Interviewer: The target is a DUF1905 domain-containing protein, possibly just one domain of it, and the binder is a nanobody.

Target sequence: MELAFTGQVIEWRGPSPYYFVPVPEEESADIREVASLATYGWGVIPVDARIGAIEFTTSLFPKDGHYLLPLKAAVRKPQGLSAGDEVAIELTVRL

Starting design: EVQLVESGGGLVQAGGSLRLSCVASGIDISDDELAWYRQPPGNERDWVATIIDDATLYADSVKGRFTVSRDNAKNTLYLQMNSLEPEDTATYYCWDMDRRIWGQGTLVTVSS

Modelled complex:
């Protein structure tokens, strides 16, 4: 399954603050339909992602009916991404 | 040869503690997204905890009781498990997301 969308970078300020991009509702619904085939457990979804020229692999974490895409420092910093920025993302969910 | 090897499992009474280790060989896991998963007997595999950069994330069922950490000098991922409950009984697996490699698993049995 391949998805493309624009999302906004957020900073989660909990005990371990980190940067995420929420996956929009429509794309989250598509992912939920295949989640049982793609997850390694408890709805955490392995993905390949691309932002600009940077490709990376990571997990989607379920939150409040949506998925959150974490932004590693190695991905976020070279592109100058900060909370509030809009970013175009391509995801591949391997089935 | 590339592998992840878990250890530290065993039998423990409810309320007890265990520390699991996952030692990597043949690869350097220092910059990788790493996780612990568990499979209770007769059930599907569940996510437990993830460490990515300096951030840690936990399943709701283990928040406040379990702590994931890593020691890059030892190429090792840890899971400290406190206040263990019988429902924590499972085979615990180490996972490297960047390389998509599972460990062999270590069995934790929590008796009431």
């Amino acid at each position: 399954m391949e998805l493309a969308f624009t999302g906004q970078v957020i900073e989660w300020r909990g005990p371990s603050p980190y940067y995420f991009v929420p996956v929009p509702e429509e794309e989250s619904a598509d992912i939920r339909e295949v989640a049982s085939l793609a997850t390694y457990g408890w709805g955490v979804i392995p993905v390949d992602a691309r932002i600009g020229a940077i490709e990376f692999t990571t997990s989607l974490f379920p939150k409040d009916g949506h998925y959150l895409l974490p932004l590693k420092a190695a991905v976020r910093k070279p592109q100058g991404l900060s909370a509030g920025d809009e970013v175009a993302i391509e995801l591949t969910v391997r089935l | 040869e590339v592998q992840l090897v878990e250890s530290g499992g065993g039998l423990v009474q409810a309320g007890g503690s265990l520390r699991l280790s996952c030692v990597a060989s043949g690869i350097d896991i220092s910059d990788d997204e790493l996780a612990w998963y568990r499979q209770p007997p007769g059930n599907e595999r569940d996510w437990v905890a993830t460490i990515i950069d300096d951030a840690t994330l936990y399943a709701d069922s283990v928040k406040g009781r379990f702590t994931v950490s890593r020691d890059n000098a030892k190429n090792t991922l840890y899971l400290q498990m406190n206040s263990l409950e019988p429902e924590d009984t499972a085979t615990y697996y180490c996972w490297d997301m960047d390389r998509r490699i599972w460990g062999q698993g270590t069995l934790v049995t929590v008796s009431s």

How does the nanobody sit?

Designer: Every structure and outcome here is a computed prediction, untested by experiment. Numbering runs sequentially along each chain, without an antibody scheme.

In CDR1, Glu33 hydrogen-bonds to target strand residues Thr58 and Ser59. CDR2 lies across the target's Tyr18, Phe20, Phe61 and Pro70. In CDR3, Asp98 and Arg100 form salt bridges with target Lys72 and Asp48, respectively. Framework residues Tyr37, Trp47 and Trp102 meet the target loop running from Tyr40 to Val44.

Interviewer: Is the R100Y variant predicted to bind more weakly than the starting design, or more strongly?

Designer: Far more weakly, the prediction says. Arg100 pairs with target Asp48 and hydrogen-bonds to Thr57, though it also lies against the like-charged Arg94. Tyrosine instead touches target Pro46 and Arg94 and bonds to the backbone of Val47 and Thr58. The pose shifts, and binder Glu33 loses its bonds to target Ser59. The salt bridge seems worth the nearby repulsion, so Arg100 stays.

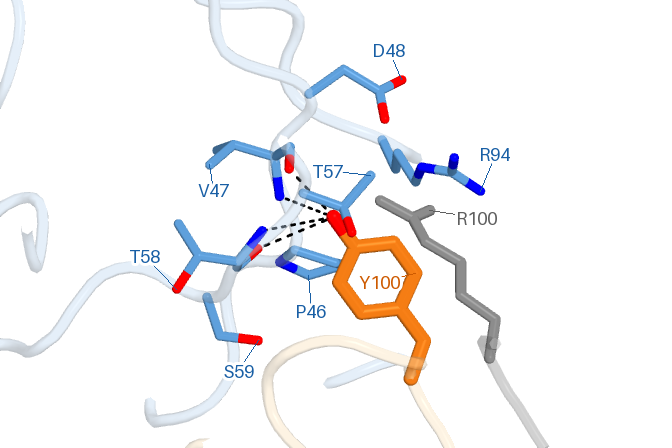
R100Y near target Asp48, Thr57 and Arg94, with the old side chain gray, the new one orange and target residues blue. These views use one predicted model apiece and draw its polar contacts as dashes; only those that persist from model to model count as bonds in the text.

Interviewer: Is A59R expected to strengthen binding?

Designer: Yes, that is the prediction. Ala59 in CDR2 has no lasting contact, while arginine reaches target Trp42. A long, positively charged side chain suits an aromatic ring, which may outweigh the loss of binder Arg100's hydrogen bond to target Thr57. This becomes the best design so far.

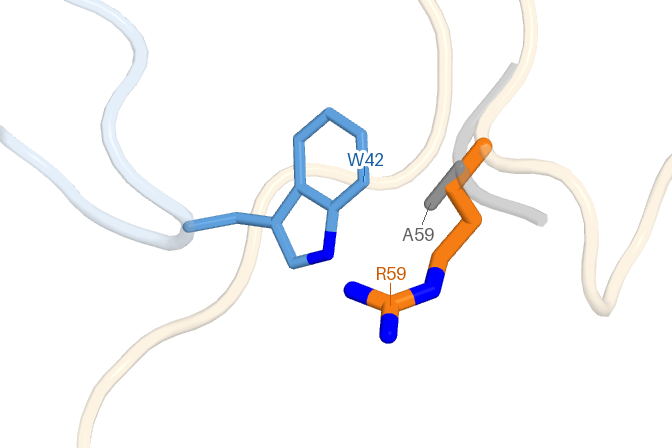
A59R beside target Trp42.

Interviewer: How does D53E/M97L/R100F fare against that design?

Designer: Far worse in the model, which finds no reliable placement for it. Asp53 in CDR2 normally bonds to target Tyr18 and the backbone of Ala73, Met97 in CDR3 rests against target Pro46 and Thr58, and Arg100 supplies its salt bridge. With all of them changed, no single mutation can be blamed.

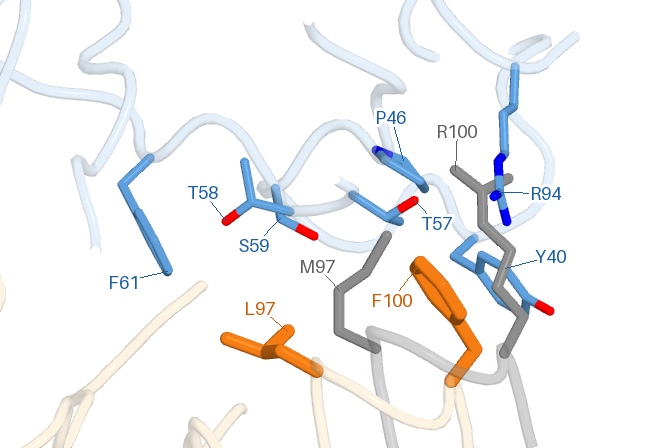
M97L and R100F near target Pro46, Thr58 and Arg94.

Interviewer: What would you anticipate from T50N?

Designer: A decline in predicted binding. Both side chains at this CDR2 position touch target Phe61, and binder Ile52 now does too, but binder Arg59 loses target Trp42. The more polar asparagine may be a poorer neighbor for the phenyl ring. Threonine stays.

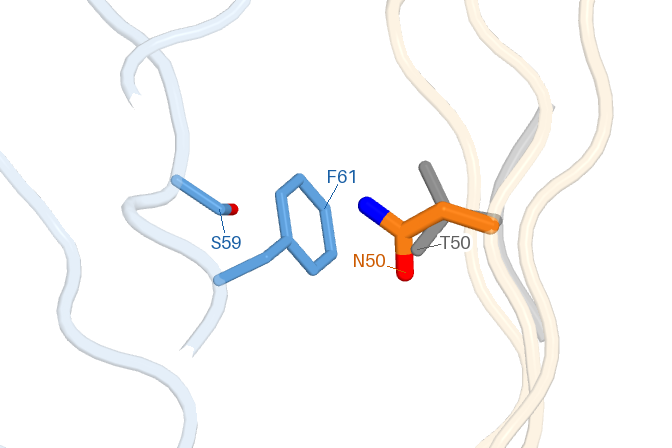
T50N beside target Ser59 and Phe61.

Interviewer: Does D31S/D32P/L57D bring stronger predicted binding?

Designer: No, predicted binding weakens greatly, and the pose becomes uncertain. Asp31 and Asp32 in CDR1 only graze target Lys72, whereas Leu57 in CDR2 sits against target Phe20. A charge beside that ring could be costly, but proline may also distort CDR1.

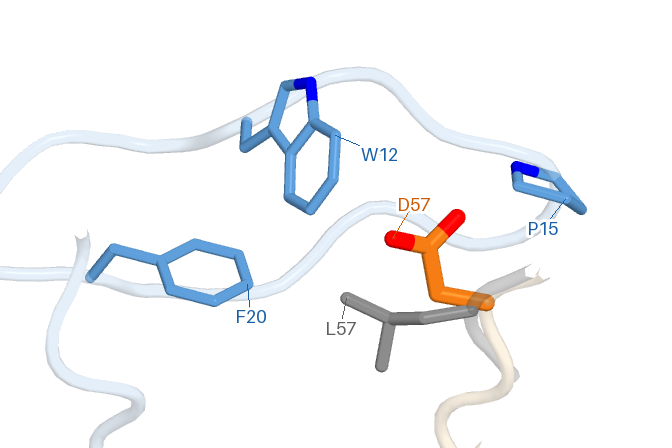
L57D laid onto the earlier design's pose, near target Trp12, Pro15 and Phe20.

Interviewer: Is D53V predicted to bind more weakly or more strongly?

Designer: Much more weakly, most likely, as the model cannot settle on a complex. Valine's side chain cannot make the hydrogen bonds that Asp53 offers target Tyr18 and the Ala73 backbone, so nonpolar bulk appears to be no substitute.

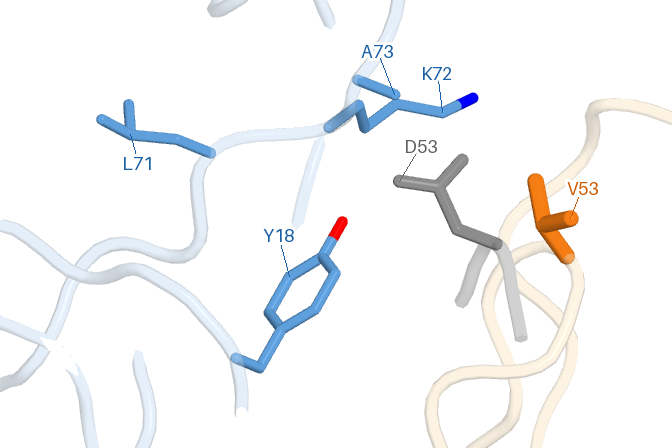
D53V laid onto the earlier design's pose, near target Tyr18, Lys72 and Ala73.

Interviewer: Is L57V likely to help?

Designer: No, it is predicted to weaken binding. Leucine lies against target Phe20, while the shorter valine only brushes Phe20 and Phe61. I infer that this spot needs reach as well as hydrophobicity, and Leu57 remains.

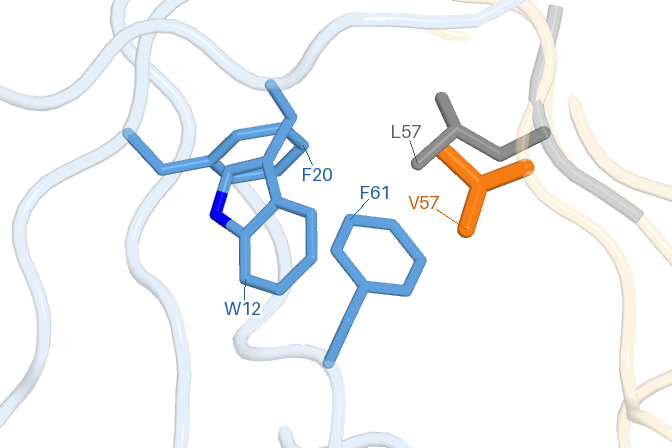
L57V beside target Phe20 and Phe61.

Interviewer: How does D53G compare with the best design so far?

Designer: It is predicted to fare far worse, with no dependable pose. Glycine removes the side chain that meets target Tyr18 and Ala73. It cannot crowd anything, which points to lost bonding, perhaps along with a floppier loop.

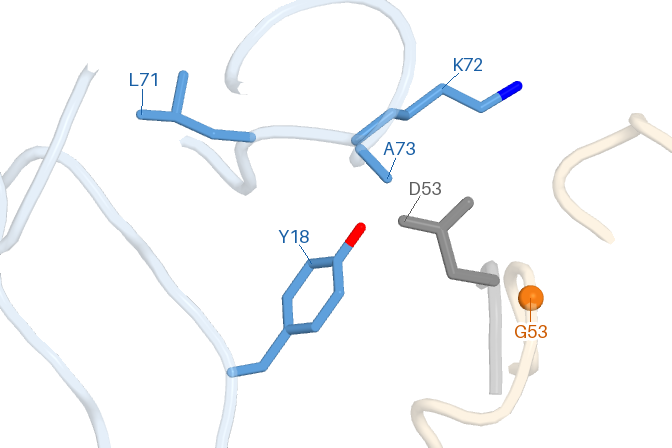
D53G laid onto the earlier design's pose, near target Tyr18, Lys72 and Ala73.

Interviewer: What do you expect from D32H?

Designer: Essentially no change in predicted binding. Asp32's faint contact with target Lys72 disappears, and binder Arg100 regains its bond to target Thr57. The charge at position 32 seems to matter little, and the mutation is not carried forward.

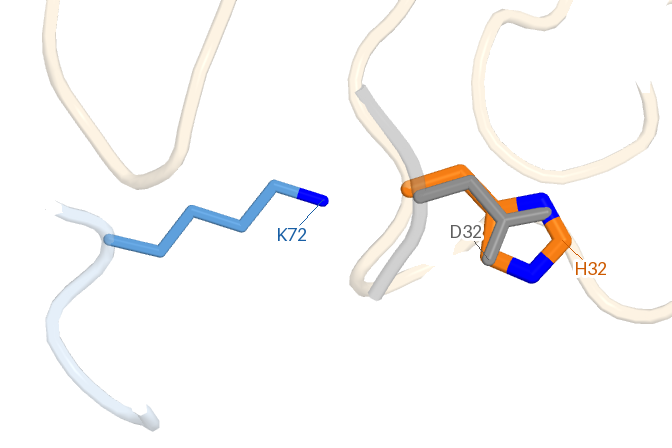
D32H near target Lys72.

Interviewer: Does D31S/I52D/R59H strengthen predicted binding?

Designer: No, it is modelled as far weaker. Ile52 in CDR2 nestles among target Tyr18, Pro70 and Lys72. Aspartate there gains a bond to the Ala73 backbone but loses Pro70, while binder Ser31 and His59 make no lasting contact. The pose moves, and binder Glu33 lets go of target Ser59. Lost packing is a plausible cause, though the mutations cannot be separated.

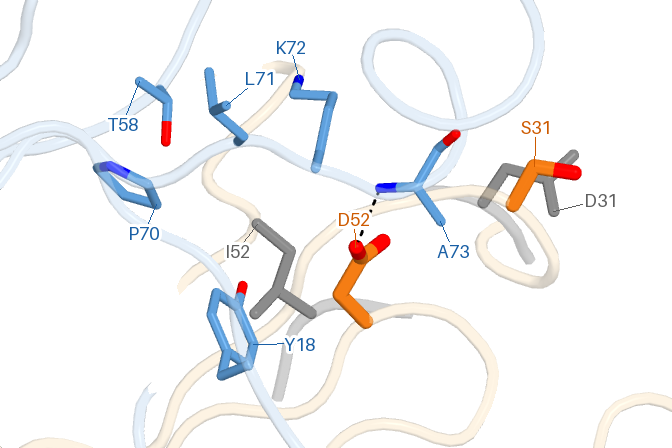
D31S and I52D near target Tyr18, Pro70, Lys72 and Ala73.

Interviewer: Would predicted binding be weaker or stronger with D53E/A55E/T56N?

Designer: Far weaker, by prediction, with no trustworthy complex. In CDR2, Asp53 and Ala55 both touch target Tyr18, while Thr56 has no steady partner. Glutamate keeps Asp53's charge but may overshoot its bonding partners, and another glutamate at 55 could crowd the ring. Neither is tested alone.

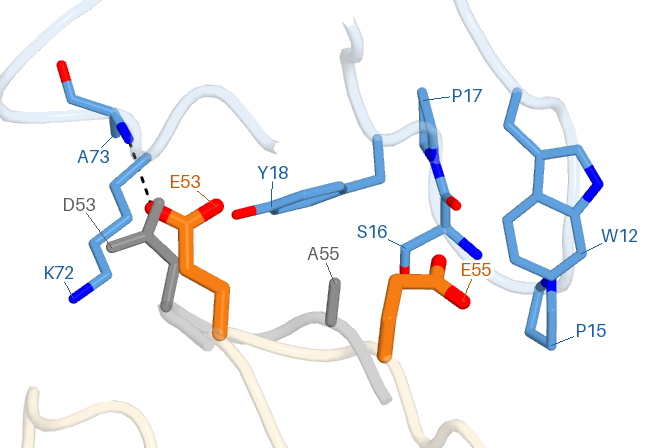
D53E and A55E near target Pro17, Tyr18 and Ala73.

Interviewer: Is Y58F expected to improve binding?

Designer: No, it is probably neutral. Neither side chain at this CDR2 position engages the target steadily, so the hydroxyl appears dispensable. The design keeps tyrosine.

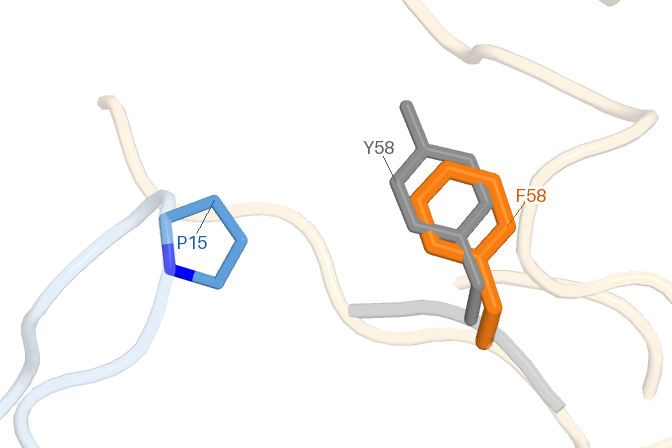
Y58F shown with target Pro15.

Interviewer: How does T56I/L57P/D98Y fare?

Designer: Far worse, and the model cannot place it with confidence. Thr56 has little contact to lose, but Leu57 covers target Phe20 and Asp98 pairs with target Lys72. Proline may bend CDR2, and tyrosine cannot form a salt bridge. Either could contribute.

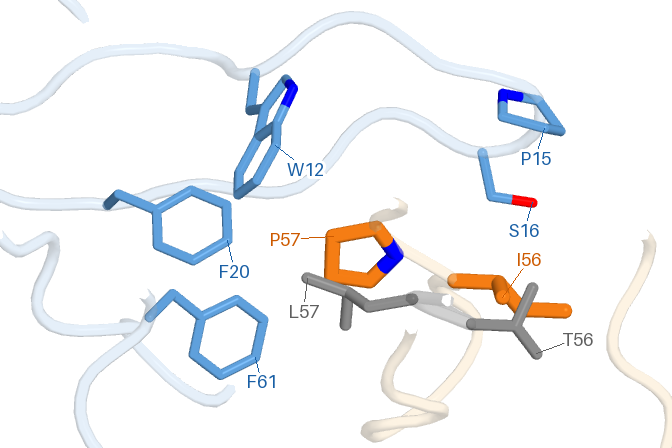
T56I and L57P near target Ser16, Phe20 and Phe61.

Interviewer: What would you anticipate from D53R?

Designer: A steep predicted decline, with the pose unresolved. Arginine replaces the compact hydrogen-bond acceptor at target Tyr18 and Ala73 with a long donor, and brings positive charge near target Lys72. Taken with valine and glycine, it suggests the site depends on aspartate's short carboxylate.

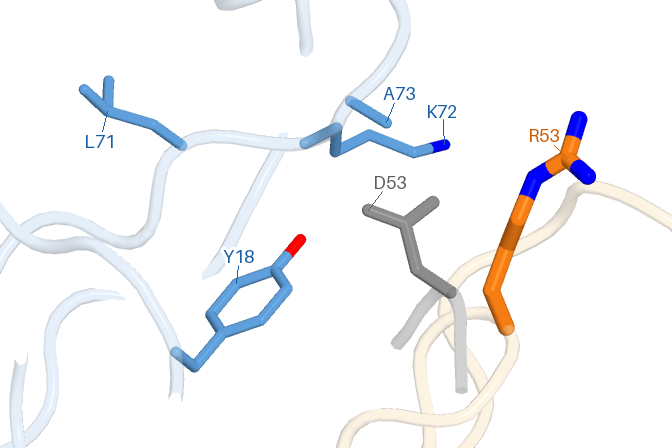
D53R laid onto the earlier design's pose, near target Tyr18, Lys72 and Ala73.

Interviewer: Does Y58E bring stronger computed binding?

Designer: No, predicted binding about matches the best design so far, which stays unchanged. Like tyrosine and phenylalanine, glutamate finds no steady target partner here, which probably explains the position's tolerance.

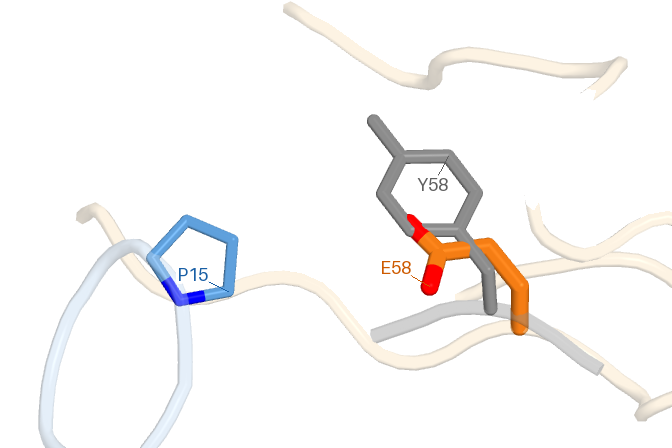
Y58E shown with target Pro15.

Interviewer: Is I52R expected to bind more weakly or more strongly?

Designer: Much more weakly, the prediction suggests, and no convincing pose emerges. Isoleucine fits against target Tyr18, Pro70 and Lys72, where arginine would add length and a charge like the lysine's. The site seems to prefer a compact hydrophobic group to either charge, though aspartate appears only in combination.

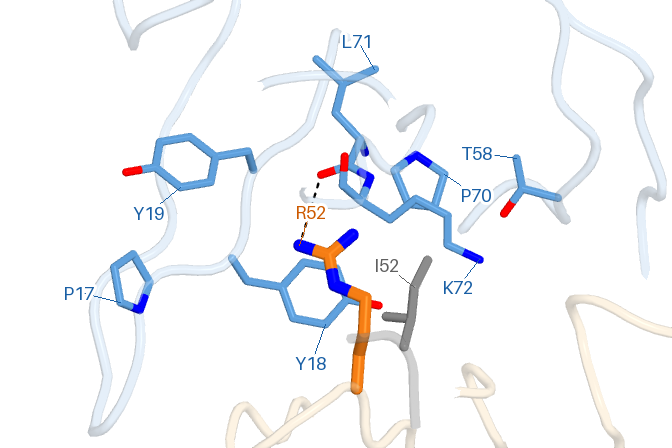
I52R among target Tyr18, Pro70 and Lys72.

Interviewer: Is D54E/T56V/M97V predicted to strengthen binding?

Designer: Yes, the model favors it. In CDR2, Glu54 skims target Ser16 as aspartate does, and Val56 gains a light touch there. In CDR3, Val97 trades methionine's contact with target Pro46 for Thr57 while keeping Thr58. These small changes do not reveal which mutation helps. All three join Arg59 in the best design so far.

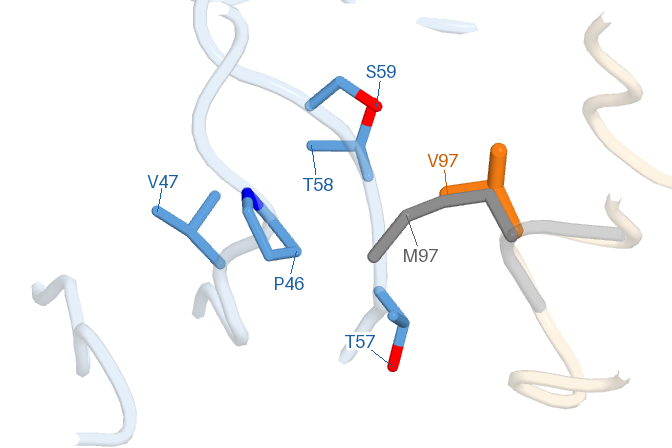
M97V beside target Pro46, Thr57 and Thr58.

Interviewer: How does W95N compare with that?

Designer: It fares far better in the prediction and is carried forward. Asparagine at this CDR3 position still touches target Tyr40, as tryptophan does. Elsewhere, binder Asp31's backbone bonds to target Lys72, binder Tyr37 gains contact with target Gly41, and binder Arg100 replaces Val97 against target Thr57. Removing the bulky ring may let the surfaces seat better, though the local contact alone does not explain the gain.

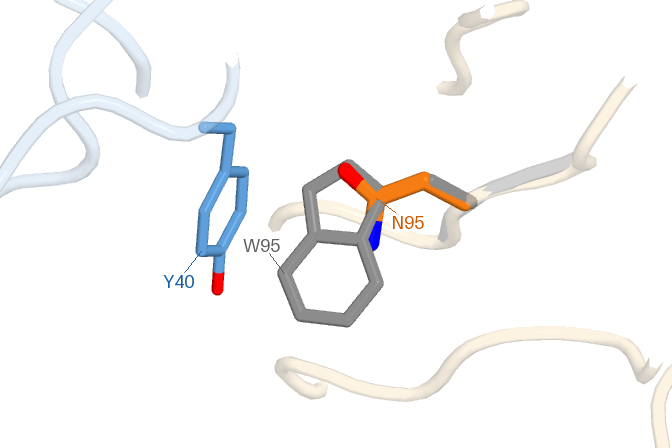
W95N beside target Tyr40.

Interviewer: What do you expect from T50F/I52Y/D53R?

Designer: A large drop in predicted binding, with no well-defined complex. Aromatic rings replace Thr50, against target Phe61, and Ile52, against target Tyr18, Pro70 and Lys72. They may crowd the site, but D53R alone has a similar effect on an earlier design, so the rings cannot be judged separately.

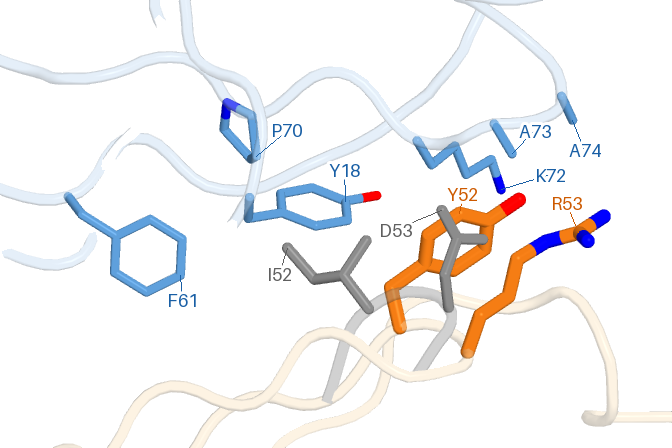
I52Y and D53R laid onto the earlier design's pose, near target Tyr18, Pro70, Lys72 and Ala73.

Interviewer: Which design comes out best overall?

Designer: The one carrying D54E/T56V/A59R/W95N/M97V. It is predicted to bind far better than the start, with a confidently modelled interface.

Final design: EVQLVESGGGLVQAGGSLRLSCVASGIDISDDELAWYRQPPGNERDWVATIIDEAVLYRDSVKGRFTVSRDNAKNTLYLQMNSLEPEDTATYYCNDVDRRIWGQGTLVTVSS

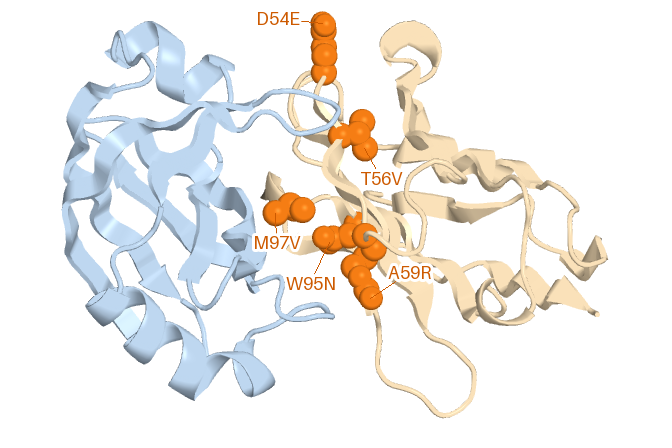
The whole final complex, with the target pale blue, the binder pale orange and side chains that differ from the start as orange spheres.

Interviewer: What does this target want from a binder?

Designer: The predictions favor a close-fitting CDR2. That means aspartate at 53 to bond with target Tyr18 and Ala73, isoleucine at 52 against target Tyr18 and Pro70, leucine at 57 to reach target Phe20, and threonine at 50 beside target Phe61. Arginine at 59 extends the interface to target Trp42.

In CDR3, they favor arginine at 100 for target Asp48, and asparagine over tryptophan at 95 beside target Tyr40. The best design also retains Asp98's salt bridge to target Lys72, Glu33's bonds to target Thr58 and Ser59, and the framework aromatics along the target's Tyr40 loop, though none of these is changed on its own.

Binder positions 32 and 58 look tolerant. The predictions argue against replacing Asp53, putting charge at 52, shortening Leu57 or trading Arg100 for an aromatic ring.